# Variants of a nanobody against the flagellar secretion chaperone FliS

Target, bacterial FliS: MLASDAYAQYNRNKILTASPAELTLMLYEGCIKFINIAIKATEDKDIQKANLNIQKAEKIIDEFRRTLDFKYPVAKDFDVVYEYVGRRLIEANISKEKEILEECATHMRTMRDAWKEVMRLAPHSDASGARRQA

Starting nanobody: EVQLVESGGGVVQPGGSLRLSCAASGFTLSGRLMYWYRQAAGIERELIAAIFLEEIVYYVDSVKGRFTISRDNSENTMYLQMNSLRAEDTGLYYCARFASVLSSLGGRVDAIWGQGTLVTVSS

The predicted pose of the binder on its target:
């Protein structure tokens, strides 16, 4: 199943009251930002800054996982990605290996880009965050 | 049991200010994505603000610069400071914690809502 098909199926269910498309994008961008700051901090050997920003990224992943609705089969596919990224962030925080952080950022960019495509294709998506009736 | 209780609503003149509170019990606010919604008569609930990790704060255009969302983790309470209030801000204000974020989902969002607190802006 293509990610865009999964998001289209979700939108038909009128679940847009949960979060505007823009807020979801901001969460993806926030996660990627924290990982990138951690990569730079790791290169600079600033262990405290790396630790802090990895933890912030982990909290975003935790929130995505906490808010999955497993009544829908596609949620399992998303949780596989979030479980993997969450676990690898913990490993990177211990090892301080930037390659692990780079891998995590790549996965999150993939999820963000899929979400951007859903926003582009949605019949009446509001990128400013104002909710519209579906 | 998870509960959200809003308070601080009232009647205020245009241009006035109010501070709404959302007290949470049964879970810890910190680290959770939290929302303020409002509902005017005859209209669906609309999201007006959200907060996550003090660094991720969202406002709809109609309230930017006038409303400030915040939280006090030691009191497990979220706030909405509303300044420069207008007649169109009249409505029932809810805080919410949702079970899901749209981008991570294949499904419907279940939410925990408070009972709402009424804000009336009139002369």
């Amino acid at each position: 199943m293509l990610a865009s098909d999964a998001y289209a199926q979700y939108n038909r269910n009128k679940i847009l009251t949960a979060s505007p498309a823009e807020l979801t994008l901001m969460l993806y961008e926030g996660c990627i930002k924290f990982i990138n700051i951690a990569i730079k901090a790791t290169e600079d050997k600033d262990i405290q800054k790396a630790n802090l920003n990895i933890q912030k990224a982990e909290k975003i992943i935790d929130e995505f996982r906490r808010t999955l609705d497993f009544k829908y089969p596609v949620a399992k596919d998303f949780d596989v990605v979030y479980e993997y990224v969450g676990r690898r962030l913990i490993e990177a925080n211990i090892s301080k290996e930037k390659e692990i952080l780079e891998e995590c950022a790549t996965h999150m960019r993939t999820m963000r880009d899929a979400w951007k495509e859903v926003m582009r294709l949605a019949p009446h998506s509001d990128a400013s965050g104002a909710r519209r009736q579906a | 049991e998870v509960q959200l209780v809003e308070s601080g609503g009232g009647v205020v003149q245009p241009g006035g200010s109010l501070r709404l509170s959302c007290a949470a019990s049964g879970f810890t606010l910190s680290g959770r994505l939290m929302y303020w919604y409002r509902q005017a008569a005859g209209i669906e609930r609309e999201l007006i603000a959200a907060i996550f990790l003090e660094e991720i704060v969202y406002y709809v255009d109609s309230v930017k610069g006038r409303f400030t969302i915040s939280r006090d983790n030691s009191e497990n309470t979220m706030y909405l400071q509303m300044n420069s209030l207008r007649a169109e801000d009249t409505g029932l204000y809810y805080c919410a914690r949702f079970a899901s974020v749209l981008s991570s989902l294949g499904g419907r969002v279940d939410a925990i809502w408070g009972q709402g607190t009424l804000v009336t802006v009139s002369s």

All structures and binding outcomes described here are computed predictions, not measurements.

## Trial 1: G31E + G106F

With G31E + G106F, predicted binding is far stronger, and this variant becomes the working design. Neither glycine makes much contact. In a shifted pose, Glu31 in CDR1 forms a salt bridge and a backbone hydrogen bond with target Arg66, while Phe106 in CDR3 rests against target Tyr72. Charge pairing, aromatic packing or both could explain the gain.

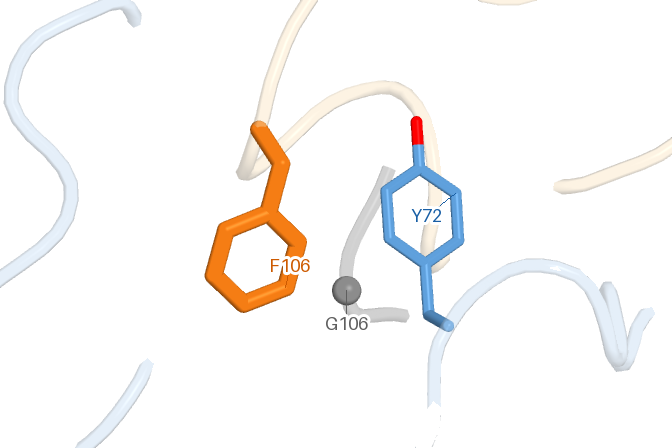
G106F beside target Tyr72, with the old binder overlaid on the new pose (old side chain gray, new orange, target blue). Throughout, dashed lines are the polar contacts of just the one model drawn; the text follows the consensus of the predictions, so the two can differ.

## Trial 2: E55R + D110G

The predicted effect of E55R + D110G is strongly negative. In the working design, CDR2's Glu55 lies against target Phe34 and pairs with target Lys56, whereas the binder's Asp110 has no steady partner. Arginine could repel that lysine, but the variant cannot be placed reliably, so its contacts are unknown.

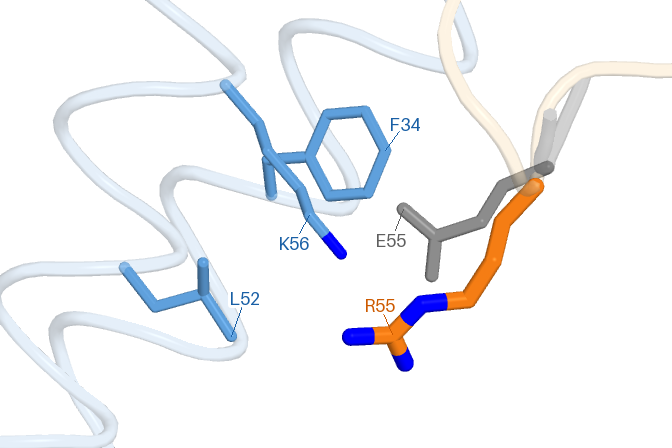
E55R with target Phe34, Leu52 and Lys56.

## Trial 3: F52L + L105E

F52L + L105E is expected to give a weaker binder. Phe52 in CDR2 spans target Leu27, Lys59, Ile60 and Glu63; the smaller leucine reaches only the last two. In CDR3, Glu105 gives up leucine's contacts with target Ala21, Trp115 and Ala122. Either loss of nonpolar packing could be responsible.

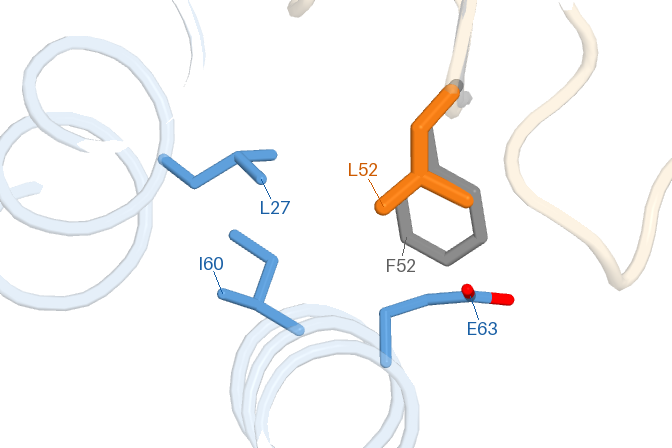
F52L with target Leu27, Ile60 and Glu63, the old binder overlaid on the new pose.

## Trial 4: L53I + S103G

L53I + S103G leaves predicted binding essentially unchanged and is not kept. Ile53 in CDR2 retains leucine's contacts with target Lys56 and Lys59 and adds Phe34. Gly103 in CDR3 loses serine's hydrogen bond to target Asp69. The changes may be minor or may cancel.

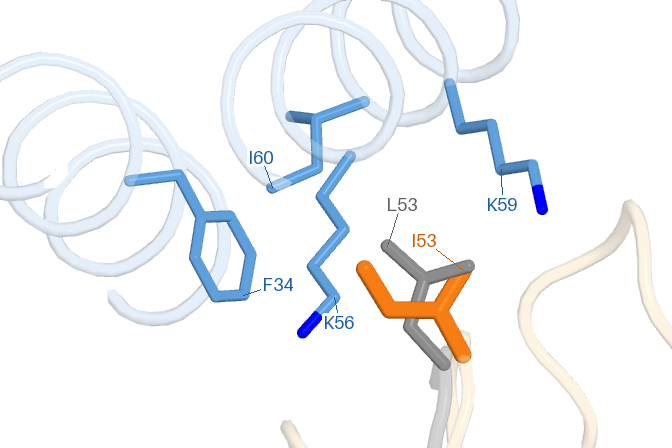
L53I with target Phe34, Lys56, Lys59 and Ile60.

## Trial 5: E55F + R108W

Predicted binding is much weaker with E55F + R108W. Phenylalanine cannot reproduce Glu55's salt bridge to target Lys56, while CDR3's Arg108 has no steady contact to lose. This suggests the acid matters, although no dependable pose emerges and the bulky tryptophan may also interfere.

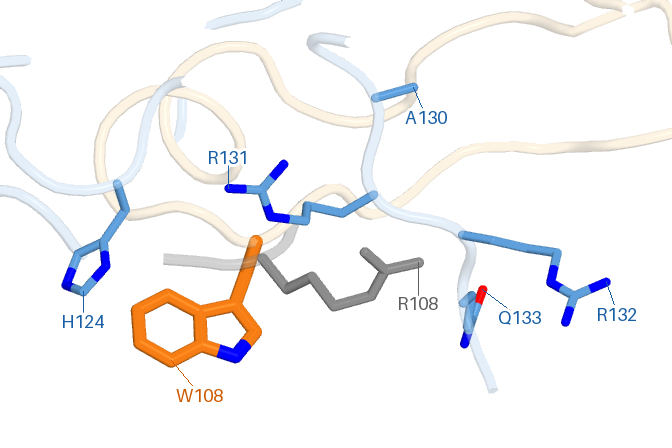
R108W with target His124 and Ala130 through Gln133, the variant overlaid on the earlier pose.

## Trial 6: R32Q + L105K

R32Q + L105K has a negative predicted effect. Arg32 in CDR1 forms a salt bridge with target Glu63 and lies along target Arg66 despite their like charges. Neutral glutamine loses the bridge, and Lys105 abandons leucine's nonpolar patch around target Trp115. The binder docks differently, and either loss may contribute.

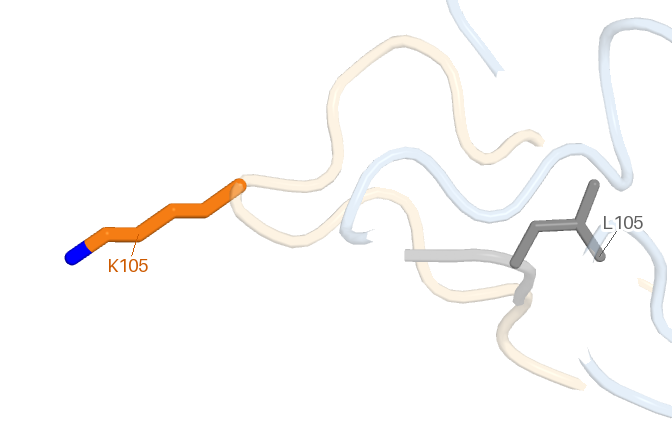
L105K, the old binder overlaid on the new pose, with no target residue near enough to draw.

## Trial 7: L53F + F98D

L53F + F98D is expected to make a stronger binder and becomes the working design. Phe53 adds target Phe34 and Ile60 to leucine's two lysine contacts. In CDR3, Asp98 gives up phenylalanine's packing against target Pro20 and approaches the similarly charged target Glu63. That looks unfavorable, so the broader CDR2 packing or the accompanying pose shift may account for the gain.

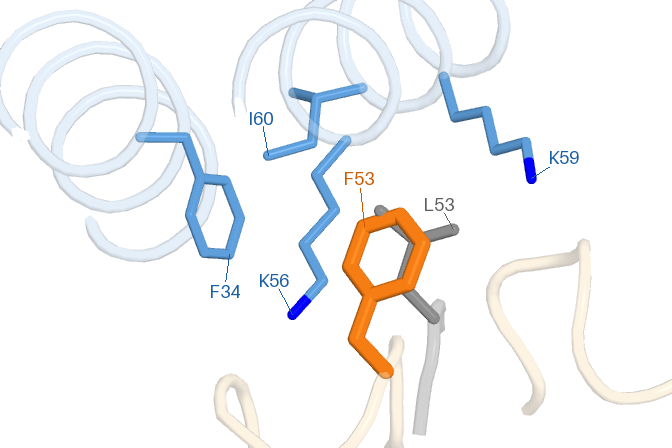
L53F with target Phe34, Lys56, Lys59 and Ile60.

## Trial 8: R32W + R108L

R32W + R108L weakens predicted binding. Trp32 loses the salt bridge to target Glu63 and only grazes Arg66, and neighboring binder residue Leu33 loses its backbone hydrogen bond to the same glutamate. Leu108 also drops the contact that Arg108 now makes with target Thr67. Bulk seems a poor substitute for charge at position 32.

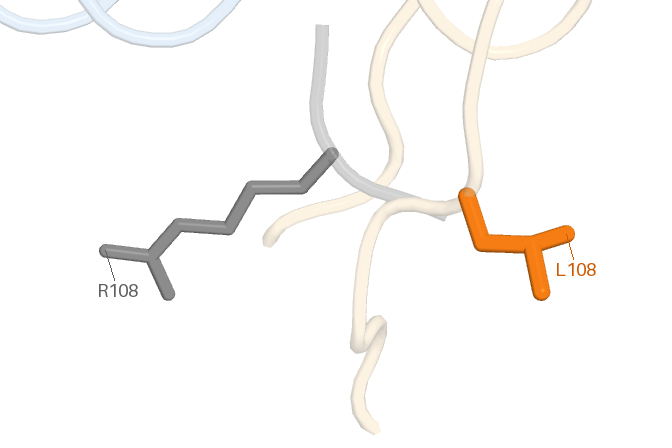
R108L, the old binder overlaid on the new pose, with no target residue near enough to draw.

## Trial 9: R32D + L102F

For R32D + L102F, the predicted effect is strongly negative. Leu102 in CDR3 touches target Trp115, and phenylalanine extends this to Thr24, Phe64, Thr67 and Leu68. Asp32, however, has no steady partner, and binder Leu33 and Phe52 lose interactions with target Glu63. The added packing apparently cannot offset this disruption.

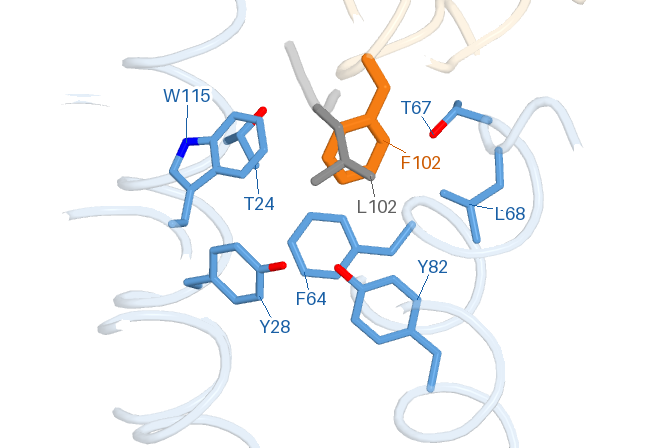
L102F among target residues including Thr24, Phe64, Thr67, Leu68 and Trp115.

## Trial 10: E55V + V57T

A far weaker binder is expected from E55V + V57T. Val55 still meets target Phe34 but cannot pair with Lys56, and binder Phe53 slips off target Ile60. CDR2 position 57 only brushes target Met26 with either side chain, making the missing salt bridge the likelier cause.

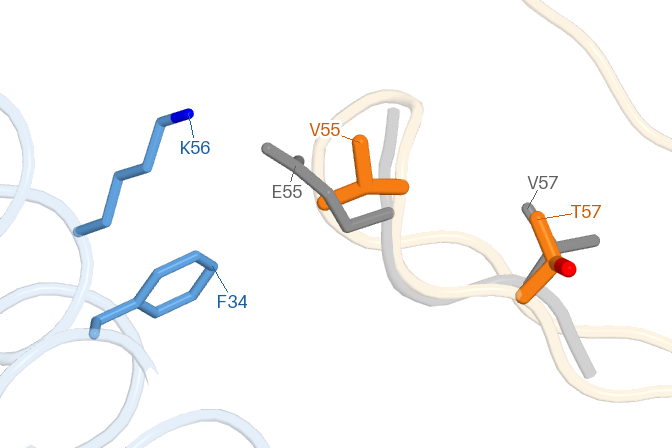
E55V + V57T with target Phe34 and Lys56.

## Trial 11: R32S + L33F

R32S + L33F makes predicted binding much weaker. Ser32 keeps none of arginine's contacts. Phe33 trades target Leu27 for Ile60 and still touches Glu63, but without the hydrogen bond. Binder Phe52 moves from target Lys59, Ile60 and Glu63 to Leu27, perhaps displaced by the new ring.

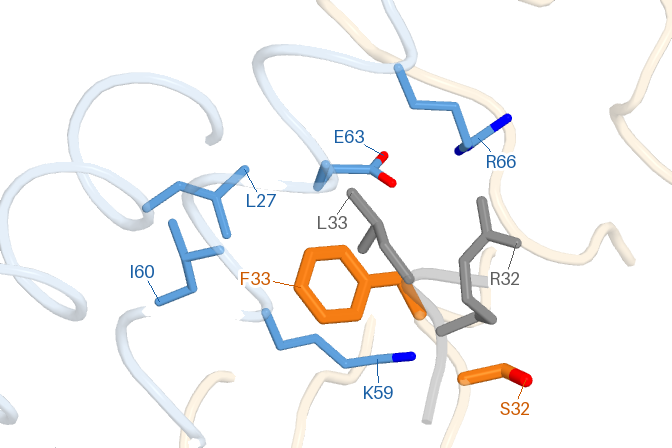
R32S + L33F with target Leu27, Lys59, Ile60, Glu63 and Arg66.

## Trial 12: L105I + G107Q

The predicted effect of L105I + G107Q is neutral, and the working design stays. Neither original CDR3 residue holds a steady contact at this stage. Ile105 reaches target Tyr72 and Gln107 skims target Ala18, additions that seem to count for little.

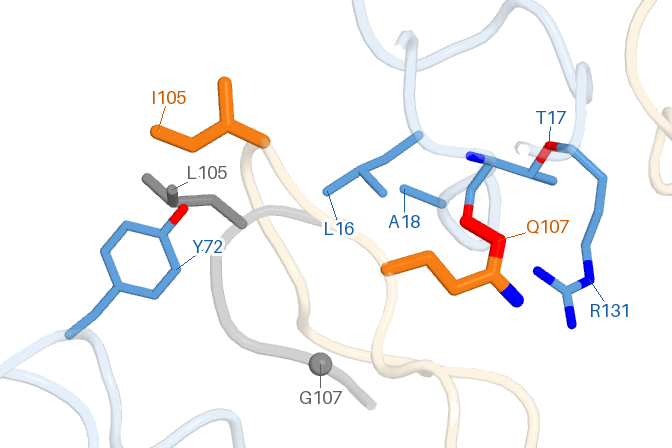
L105I + G107Q with target residues including Ala18 and Tyr72, the old binder overlaid on the new pose.

## Trial 13: L105K + R108E

With L105K + R108E, predicted binding is about the same, and neither mutation is retained. Lys105 grazes target Tyr72, while Glu108 leaves target Thr67 for Asp69 despite their like charges. Unlike in trial 6, Leu105 has no packing to lose and Arg32 is intact, which may explain the tolerance.

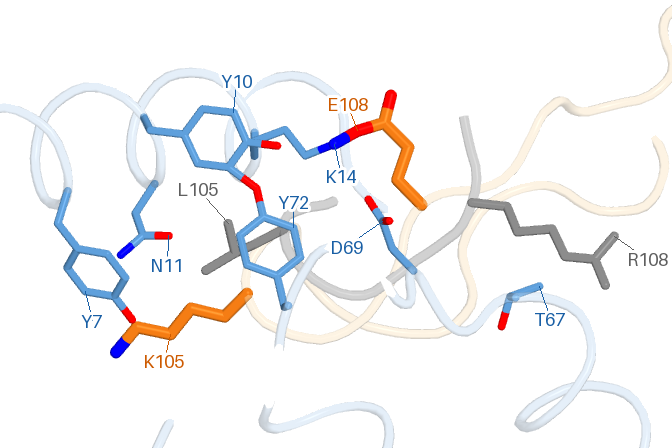
L105K + R108E with target residues including Thr67, Asp69 and Tyr72.

## Trial 14: R32E + L102V

Predicted binding is far weaker after R32E + L102V. Glu32 pairs with target Lys59 instead of Glu63, and the shorter Val102 loses target Trp115. New polar contacts form as the pose shifts, but they apparently cannot compensate, with binder Leu33 and Phe52 also losing interactions with target Glu63.

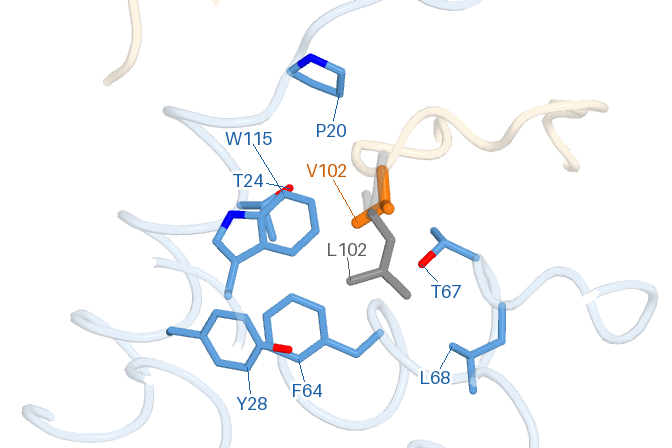
L102V with target residues including Thr24, Thr67 and Trp115.

## Trial 15: R32S + S103R

R32S + S103R has a large negative predicted effect. Binder position 103 has no steady contact before or after, which points toward Ser32. The salt bridge to target Glu63 disappears again, along with the backbone hydrogen bond from binder Leu33.

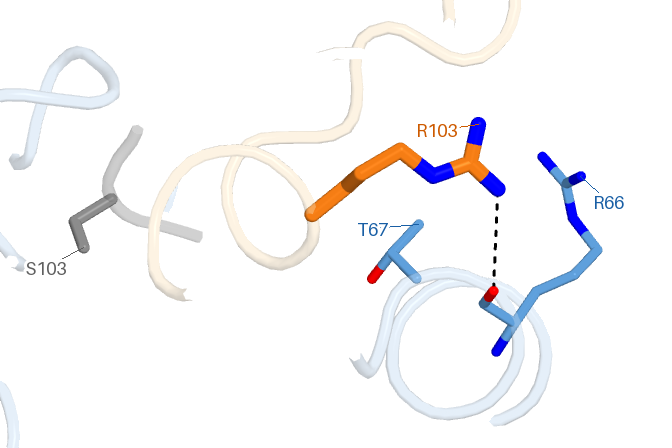
S103R with target Arg66 and Thr67, the old binder overlaid on the new pose.

## Trial 16: E55V + S103G

The E55V + S103G variant is expected to be a weaker binder. As in trial 10, valine keeps target Phe34 but forfeits the Lys56 salt bridge. Gly103 drifts near target Thr17 through Ser19, and binder Ser100 gains a backbone hydrogen bond to Ser19, possibly softening the loss.

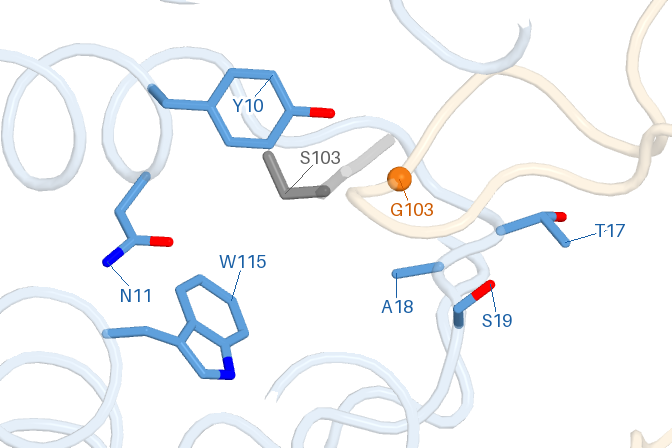
S103G with target residues including Thr17, Ala18 and Ser19.

## Trial 17: F53L + A99L

The predicted effect of F53L + A99L is positive, and both mutations are kept. Leu53 preserves the ring's contacts with target Phe34, Lys56, Lys59 and Ile60, so an aromatic seems unnecessary there. In CDR3, Ala99 only skims target Thr67, whereas Leu99 settles against Pro20. As the pose shifts, binder Tyr58, Val101 and Leu102 gain target Glu22, Trp115 and Val74, respectively. Improved CDR3 packing is a plausible explanation, though neither mutation is tested alone.

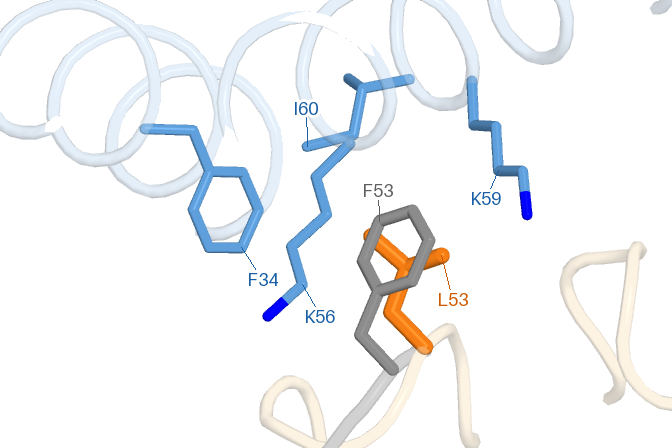
F53L with target Phe34, Lys56, Lys59 and Ile60.

## The final design

The trial 17 variant ranks highest, with far stronger predicted binding than the start and a confidently modelled interface. It carries G31E + F98D + A99L + G106F.

Final sequence: EVQLVESGGGVVQPGGSLRLSCAASGFTLSERLMYWYRQAAGIERELIAAIFLEEIVYYVDSVKGRFTISRDNSENTMYLQMNSLRAEDTGLYYCARDLSVLSSLFGRVDAIWGQGTLVTVSS

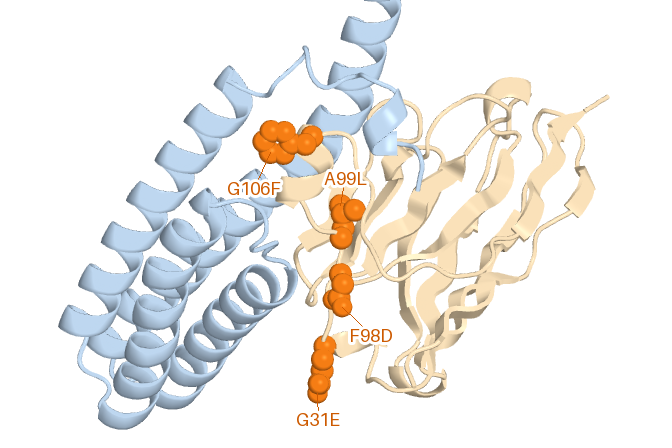
The final complex, with FliS pale blue, the binder pale orange and side chains differing from the start as orange spheres.

## What FliS wants from a binder

The predictions favor two charged anchors: binder Arg32 against target Glu63, supported by binder Leu33's backbone hydrogen bond, and binder Glu55 against target Lys56. Every variant replacing either anchor has weaker predicted binding, although each also carries a second mutation.

Around these anchors, the models favor nonpolar packing. In CDR2, this means Phe52 and a leucine or phenylalanine at 53, over the target helix bearing Ile60. In CDR3, it means Leu99 on target Pro20, Val101 and Leu102 at target Trp115, and Phe106 on target Tyr72. Binder positions 103, 105, 107 and 108 tolerate some substitutions, depending on the pose. The predictions argue against neutralizing or reversing either anchor, and against adding contacts at the expense of those around target Glu63.